Reading a minibinder interface, substitution by substitution

The starting design is a 75-residue helical minibinder that lays its first and third helices against a DUF1844 domain-containing protein from Candidatus Kryptonia. All structures and outcomes here are computed, and no experiment backs them.

The target sequence is: MKDMSLFEQLVFILYTQGWEQLGKIPNPISGKIEKKLDEAKFTIELLDMLKEKTKGNLTENEMRFLEYSISQLKINYFFEVENERKQKNETTQKNES

The starting binder is: SSEESEKERFSKLLIKVSKKAMKVLIKYMLKKGLMSEEEAEELYKRIDETDSLREVAELYMDLIQLFLKRKAEAQ

Backbone model:
């Protein structure tokens, strides 16, 4: 009966919070999609800080889960930032023409 | 010990919250046509049957990825 370490539990909490903040899954209280990109960035920074502070002290499973979580959230964060940049540029082009 | 009992209480709370969050996501997917009623019924059963935080976490992570995949395919 080996369950998640406390570290894995923390990463799991931040991982799911990150997806909510990216507007990729609904907030479980409101049931609504709410994009909060500044908060998602901070959540990713917390995970990066955890990686740095725990370097050399994680089990293989803990390290893989942390790196997976960071990678997934970062990739999707940058896609959302790029999508917002494109939408802003398209609006600007319409107004200029 | 008392510390171990508190860790078990926290894990059970995280299980409860995560199960609720999964059901909210399933409901959202049903509303958007991204999941069939048959798929949702099977997932509800799996959610109700699990007592392990690791299994709950793995299921929730899988559900998130399924949602993202189907949302991308629908666009």
């Amino acid at each position: 009966m080996k369950d998640m370490s406390l570290f894995e539990q923390l990463v799991f909490i931040l991982y799911t919070q990150g997806w909510e903040q990216l507007g990729k899954i609904p907030n479980p209280i409101s049931g609504k999609i709410e994009k909060k990109l500044d908060e998602a960035k901070f959540t990713i920074e917390l995970l990066d800080m955890l990686k740095e502070k725990t370097k050399g002290n994680l089990t293989e499973n803990e390290m893989r889960f942390l790196e997976y979580s960071i990678s997934q959230l970062k990739i999707n964060y940058f896609f959302e930032v790029e999508n917002e940049r494109k939408q802003k540029n398209e609006t600007t082009q319409k107004n200029e023409s | 010990s008392s510390e171990e009992s508190e860790k078990e209480r926290f894990s059970k709370l995280l299980i409860k919250v995560s199960k609720k969050a999964m059901k909210v996501l399933i409901k959202y997917m049903l509303k958007k046509g991204l999941m069939s009623e048959e798929e949702a019924e099977e997932l509800y059963k799996r959610i109700d049957e699990t007592d392990s935080l690791r299994e709950v976490a793995e299921l929730y992570m899988d559900l998130i990825q399924l949602f993202l995949k189907r949302k991308a395919e629908a666009q």

The binder's first helix runs past the target's Gln9, Phe12 and Ile13 toward a loop bearing Ile25, Pro26 and Pro28. Its third helix begins by the target's Asp3 and Met4, crosses Phe12 and Tyr15, and reaches Trp19 and Lys24. Each trial alters the best design so far, which we call the parent.

Can you tell me whether Phe10 to Leu with Ala21 to Val, both in the first helix, improves predicted affinity? No, it drops sharply. Leu10 touches the target's Gln9 where Phe10 touched Ile13, while Val21 keeps the contact with Pro28. Although a few contacts appear elsewhere, the binder's Ser11 loses its hydrogen bond to Gln9, Leu14 leaves Phe12, and Val24 leaves Pro28. The changed side-chain sizes may unseat the helix, but we cannot blame either substitution alone.

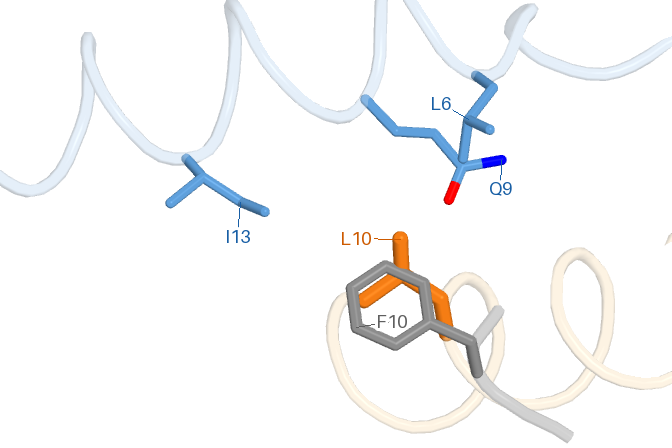
Phe10 to Leu beside the target's Leu6, Gln9 and Ile13, with the old side chain gray, the new one orange and target residues blue. In every panel, a dashed line is a polar contact in that particular model; the discussion ignores those that don't recur across predictions.

With Tyr28 to Phe in the first helix and Leu53 to Ile at the start of the third, is the binder predicted to be less sticky? No, stickier. Phe28 meets the target's Pro26 and Ile33 as tyrosine did, without bringing a hydroxyl to these nonpolar partners. Ile53 keeps the backbone hydrogen bond to Asp3 and the contacts with Met4 and Gln9, and now also rests against Asp3. Either change could be responsible, and both go into the new parent.

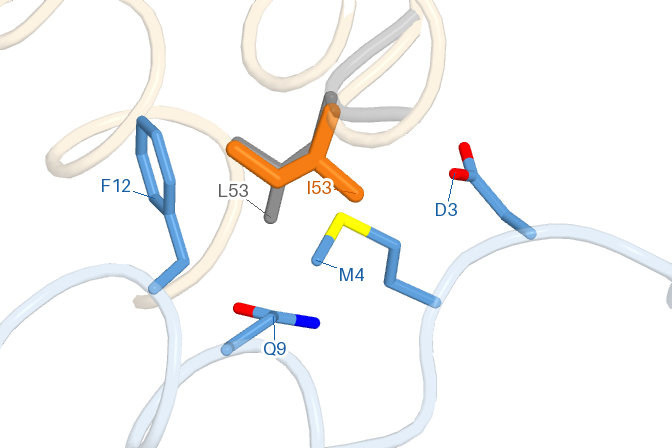
Leu53 to Ile among the target's Asp3, Met4, Gln9 and Phe12.

Suppose Ile64, in the third helix, becomes Met: do we expect a poorer binder? No, one about as good as before. The longer, flexible methionine retains the target's Trp19 and Ile25 and also reaches Tyr15 and Thr16. Meanwhile, the binder's Val24 and Leu25 give up contacts with the target's loop, and Gln65 loses its hydrogen bond to Tyr15. Gains and losses may cancel, and the parent keeps Ile64.

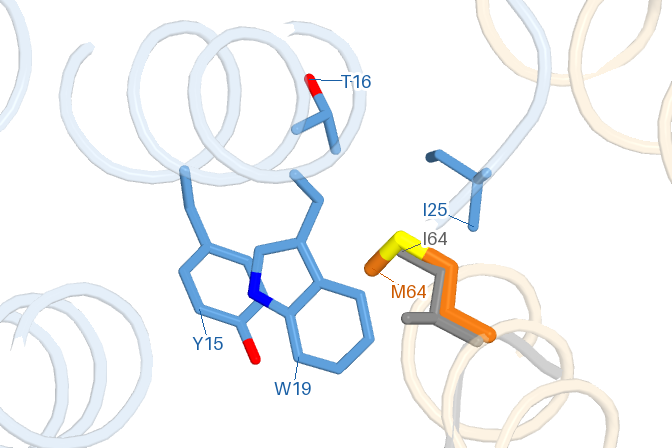
Ile64 to Met with the target's Tyr15, Thr16, Trp19 and Ile25.

Does Leu14 to Arg in the first helix, with Met61 to Lys in the third, help or hurt predicted binding? It hurts badly. Arg14 keeps the target's Phe12 and Ile13 but loses Gln9. Met61 lay among the aromatic rings of Phe12, Tyr15, Phe65 and Tyr68, whereas Lys61 retains only the tyrosines. Both substitutions bring charge into largely nonpolar surroundings, which is probably costly, though this trial cannot apportion the damage.

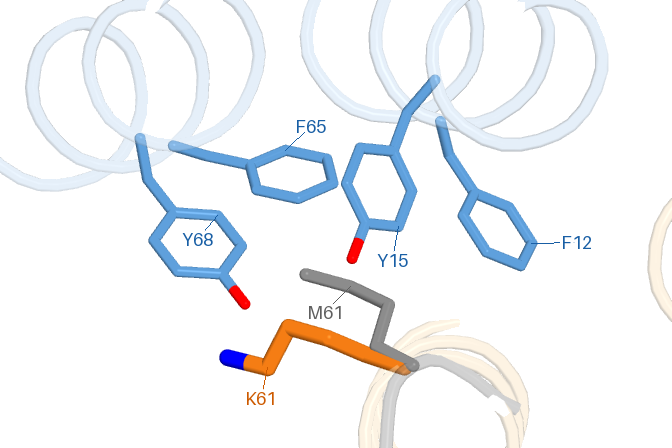
Met61 to Lys near the target's Phe12, Tyr15, Phe65 and Tyr68.

Is Tyr60 to Phe with Gln65 to Ile, both in the third helix, bad news for predicted binding? Yes, it is. Phe60 preserves the contacts with the target's Phe12 and Thr16 and adds Ile25. Isoleucine cannot make the hydrogen bond that Gln65 offered Tyr15, and it finds no lasting partner. That loss is a plausible cause, but the missing hydroxyl at position 60 may matter too.

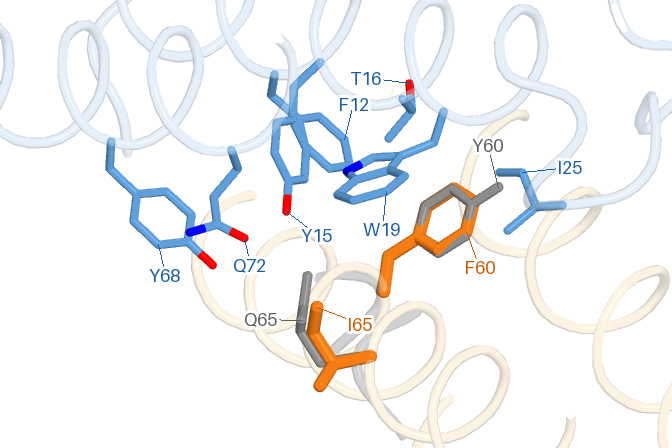
Tyr60 to Phe and Gln65 to Ile, with target residues including Phe12, Tyr15, Thr16 and Ile25.

Would Ala57 to Pro with Tyr60 to Leu, again in the third helix, be predicted to bind better or worse than the parent? Far worse. In the parent, Ala57 touches the target's Met4 and Phe12, and Tyr60 touches Phe12 and Thr16. The variant cannot be placed reliably on the target, so we have no new contacts to read. Proline lacks the backbone hydrogen a helix relies on, and leucine removes an aromatic ring; either might disrupt the fit.

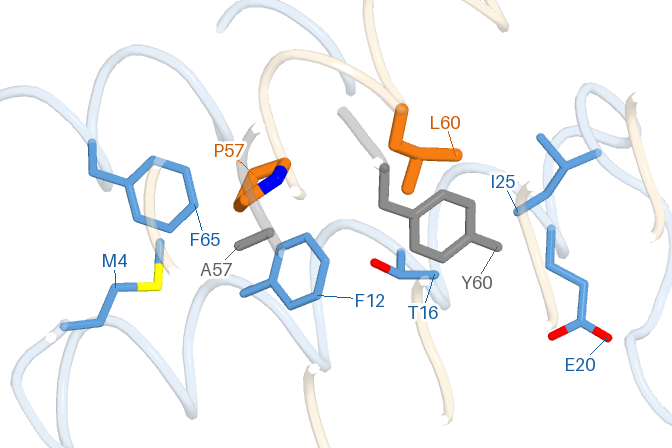
Ala57 to Pro and Tyr60 to Leu, with target residues including Met4, Phe12 and Thr16.

Does predicted affinity improve with Ser52 to Tyr, in the loop before the third helix, and Ala57 to Val? No, it holds steady. Ser52 only grazed the target's Asp3, while Tyr52 leans on Lys2; Val57 keeps Met4 and Phe12. The binder's Lys7 gains a salt bridge to Asp3 and a hydrogen bond to the Met4 backbone, and Arg54 reaches Lys2, but Ser18 leaves Phe12. New contacts do not guarantee a gain, and the parent stands.

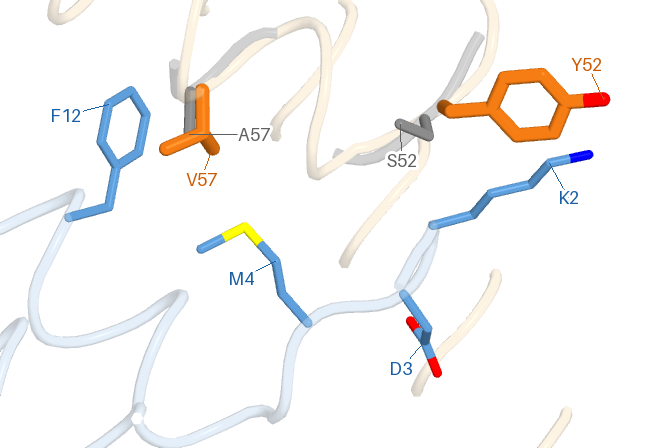
Ser52 to Tyr and Ala57 to Val beside the target's Lys2, Asp3, Met4 and Phe12.

With Ser52 to Lys alone, is the binder expected to become less sticky? No, it is equally sticky. A positive charge might suit the target's acidic Asp3, but lysine merely brushes it, as serine did. No salt bridge forms, and Ser52 stays.

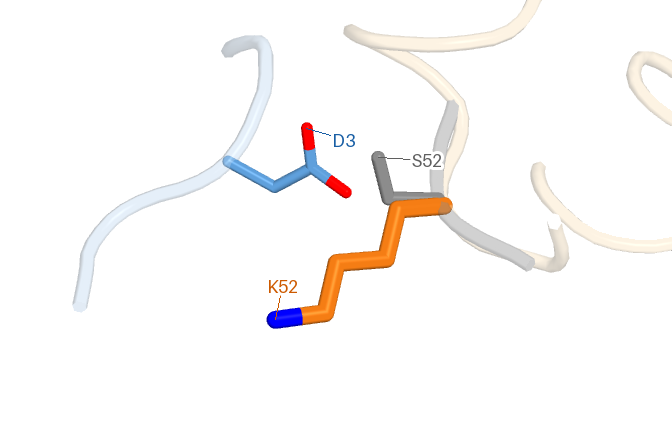
Ser52 to Lys near the target's Asp3.

Suppose Phe67, late in the third helix, becomes Trp: is the modelled binder poorer? No, it is about as good. Phenylalanine rested against the target's Lys24 and Ile25. Tryptophan, whose ring nitrogen can donate a hydrogen bond, instead bonds to the Lys24 backbone. The exchange appears even, and we keep Phe67.

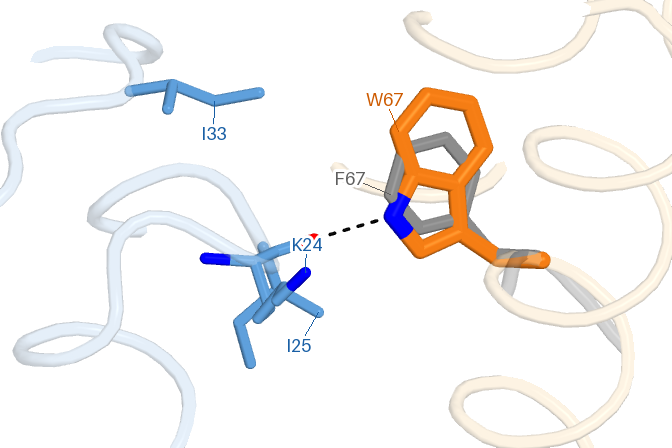
Phe67 to Trp beside the target's Lys24, Ile25 and Ile33.

Does Ile64 to Val help or hurt in the prediction? It hurts greatly. Valine still touches the target's Trp19 and Ile25, but the binder's Met61 loses Phe12 and Gln65 loses its hydrogen bond to Tyr15. That bond also vanished with Met64 at no net cost, so it is hardly the whole explanation. More likely this spot needs filling, which isoleucine and methionine manage and the smaller valine does not.

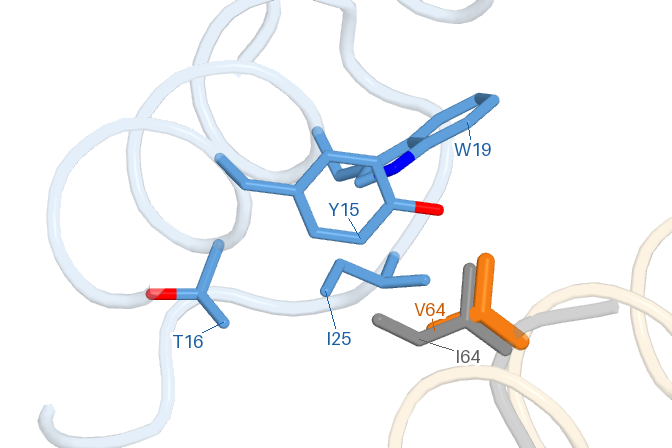
Ile64 to Val with the target's Tyr15, Thr16, Trp19 and Ile25.

Is Thr50 to Ile with Ser52 to Asn, both in the binder's loop, bad news for predicted binding? No, neither bad nor good. Position 50 has no persistent target contact before or after, and Asn52 gives up serine's faint touch on the target's Asp3. These side chains seem to contribute little, and neither substitution is kept.

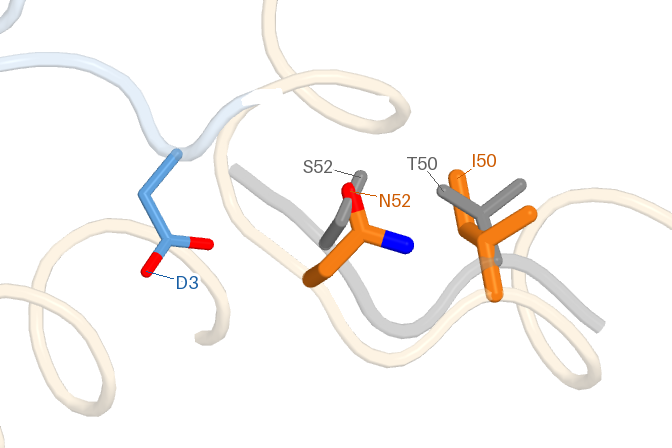
Thr50 to Ile and Ser52 to Asn near the target's Asp3.

Would Leu14 to Arg on its own be expected to bind better or worse than the parent? Much worse. Leucine spans the target's Gln9, Phe12 and Ile13, while arginine holds only Ile13. A long, charged side chain seems poorly suited to this mostly greasy patch. This substitution therefore suffices for a large loss, which leaves the effect of its earlier companion, Met61 to Lys, unresolved.

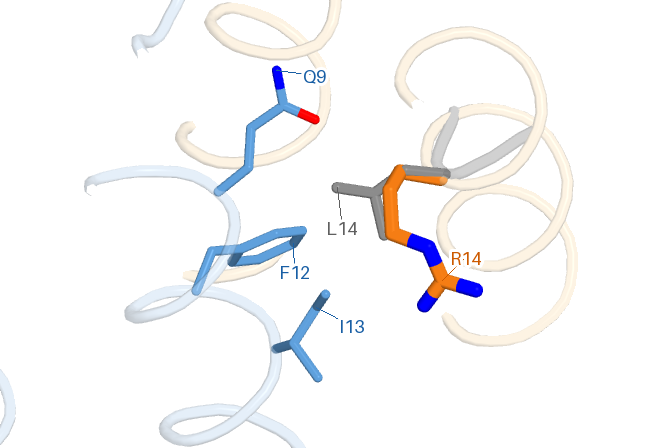
Leu14 to Arg against the target's Gln9, Phe12 and Ile13.

Can you say whether Lys16 to Leu, in the first helix, improves computed affinity? No, it is unchanged. Neither side chain makes lasting contact with the target, so the added hydrophobic surface has no partner there. The parent retains Lys16.

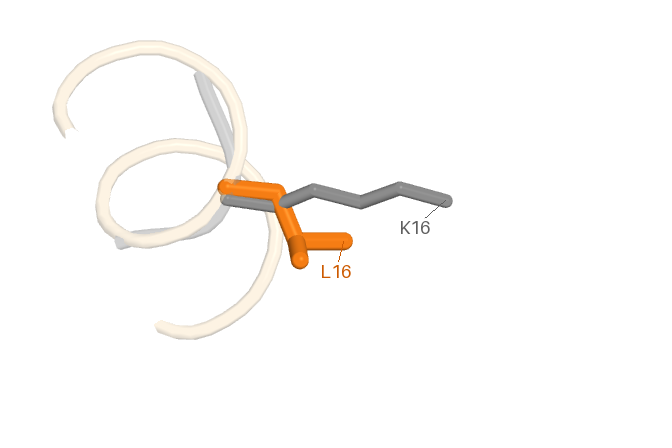
Lys16 to Leu, with no target residue close enough to be drawn.

With Ser18 to Asn in the first helix and Gln65 to His in the third, does the model make the binder less sticky? Yes, it does. Asn18 still touches the target's Phe12, but the binder's Leu14 loses that ring. His65 neither reproduces the hydrogen bond to Tyr15 nor settles against anything else. Crowding near Phe12 and the missing bond are both plausible causes, and we cannot separate them.

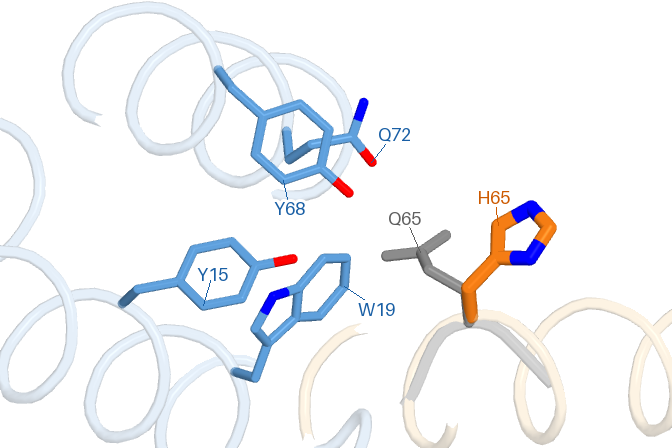
Gln65 to His near the target's Tyr15, Trp19, Tyr68 and Gln72.

Suppose Lys71, near the end of the third helix, becomes Thr: is a poorer binder predicted? No, a comparable one. Lysine only skims the target's Gly23, and the shorter threonine makes no regular contact. There was apparently little to lose, and the parent is unchanged.

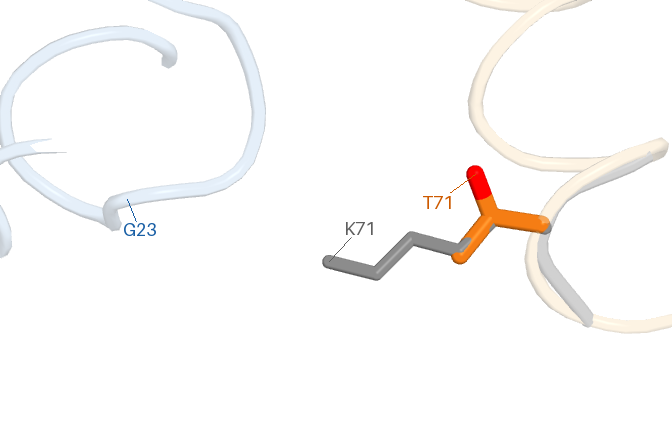
Lys71 to Thr near the target's Gly23.

Does Leu68 to Gln, in the third helix, help or hurt predicted binding? It helps. Glutamine keeps leucine's contacts with the target's Trp19 and Lys24 and adds a hydrogen bond to the Lys24 backbone. The likely advantage is that its amide satisfies a polar group in the target's loop without sacrificing packing. Gln68 joins Phe28 and Ile53 in the new parent.

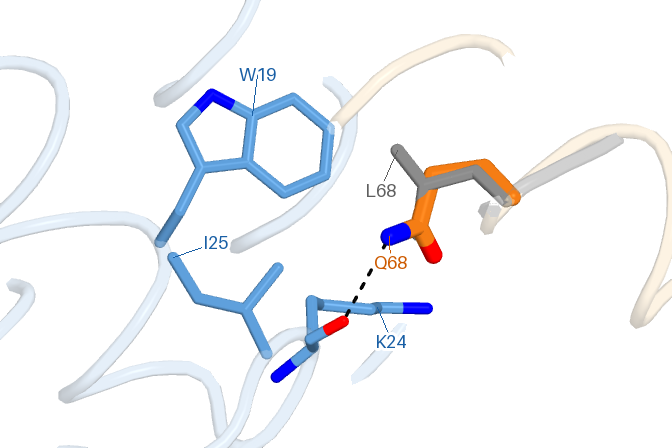
Leu68 to Gln beside the target's Trp19, Lys24 and Ile25.

Is Ser18 to Asp bad news for the modelled interaction? Yes, very bad. Serine sat against the target's Phe12, which aspartate scarcely reaches. The binder's Leu14 also loses Phe12, and hydrogen bonds from Ser52 to Asp3 and from Gln65 to Tyr15 disappear. A carboxylate is probably unwelcome beside this ring. Since Asn18 also accompanied the loss of Leu14's contact, size may matter as well as charge.

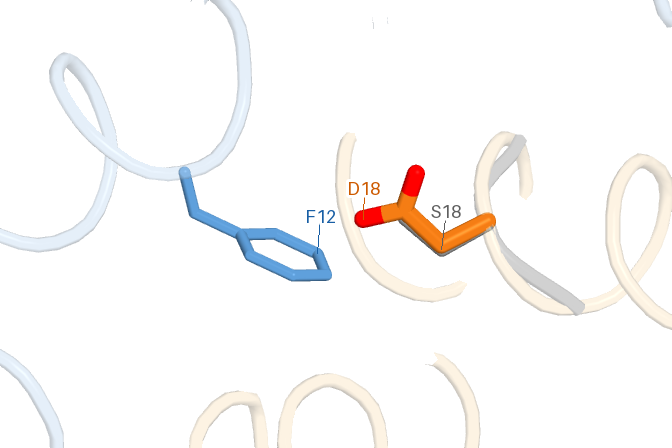
Ser18 to Asp next to the target's Phe12.

Would Tyr44 to Phe in the second helix, with Arg54 to Asp early in the third, be predicted to bind better or worse? Neither; about the same. Position 44 stays clear of the target. Arg54 engaged the target's Asp3 and Met4 and formed a salt bridge with Glu8. Asp54 forfeits that bridge but touches Met1 and Lys2 and hydrogen-bonds to the backbone from Lys2 to Met4, while the binder's Ser52 and Ile53 let go of Asp3. The target's N-terminal segment seems to accept different grips, and the parent stands.

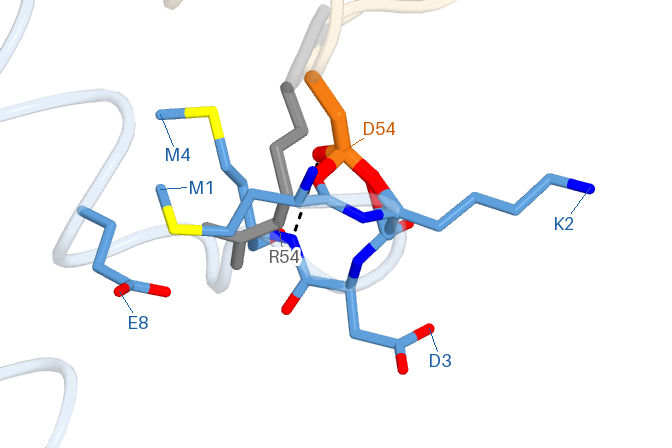
Arg54 to Asp with the target's Met1, Lys2, Asp3, Met4 and Glu8.

Does Leu25 to Val, in the first helix, improve predicted affinity? No, it remains level. Valine still meets the target's Ile25 and Pro26. The binder's Lys71 gains a hydrogen bond to the Lys24 backbone, while Phe67 loses contact with Lys24. A smaller nonpolar side chain evidently can serve here, but Leu25 stays.

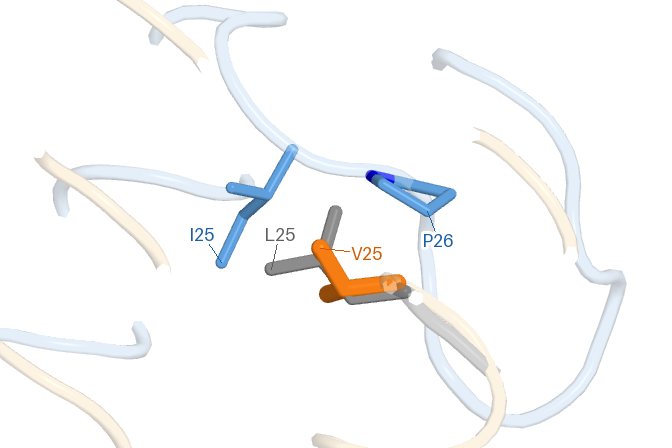
Leu25 to Val against the target's Ile25 and Pro26.

The best design overall carries Tyr28 to Phe, Leu53 to Ile and Leu68 to Gln. It is predicted to bind far better than the start, with a confidently modelled interface.

Its sequence is: SSEESEKERFSKLLIKVSKKAMKVLIKFMLKKGLMSEEEAEELYKRIDETDSIREVAELYMDLIQLFQKRKAEAQ

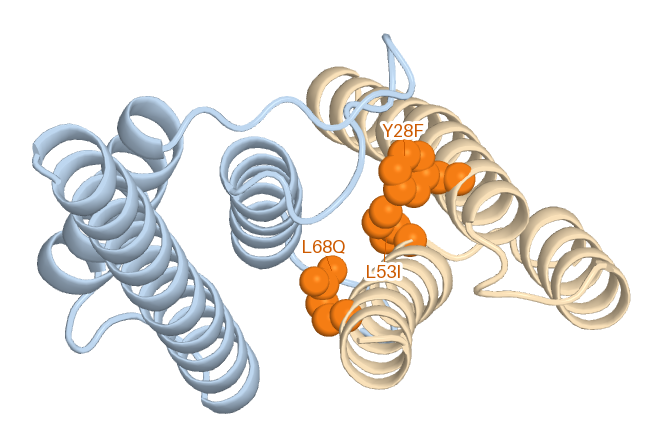
The final complex, with the target pale blue, the binder pale orange and the side chains that differ from the start as orange spheres.

So what does this target want? The predictions favor a largely nonpolar cover over its Phe12 and neighboring helix surface, supplied by the binder's Leu14, Ala57, Tyr60 and Met61, with a small, uncharged Ser18 alongside. They favor isoleucine or methionine at binder position 64, against the target's Trp19 and Ile25. Along the target's loop they favor nonpolar side chains at binder positions 25 and 28 and accept either Phe or Trp at 67. Phe28 and Ile53 earn their place as a pair.

Polar groups are favored where they find a partner: the binder's Gln68 at the target's Lys24 backbone and, less certainly, Gln65 at Tyr15. Binder positions 16, 44, 50, 52, 54 and 71 tolerate the changes tried. The clearest things to avoid in the binder are Arg14, Asp18 and Val64. Leu10, Val21, Pro57, Leu60, Lys61 and the other partners in losing pairs deserve caution, though none was tried alone. Above all, the predictions favor keeping the nonpolar center filled and uncharged, and adding hydrogen bonds at its edge where the packing survives.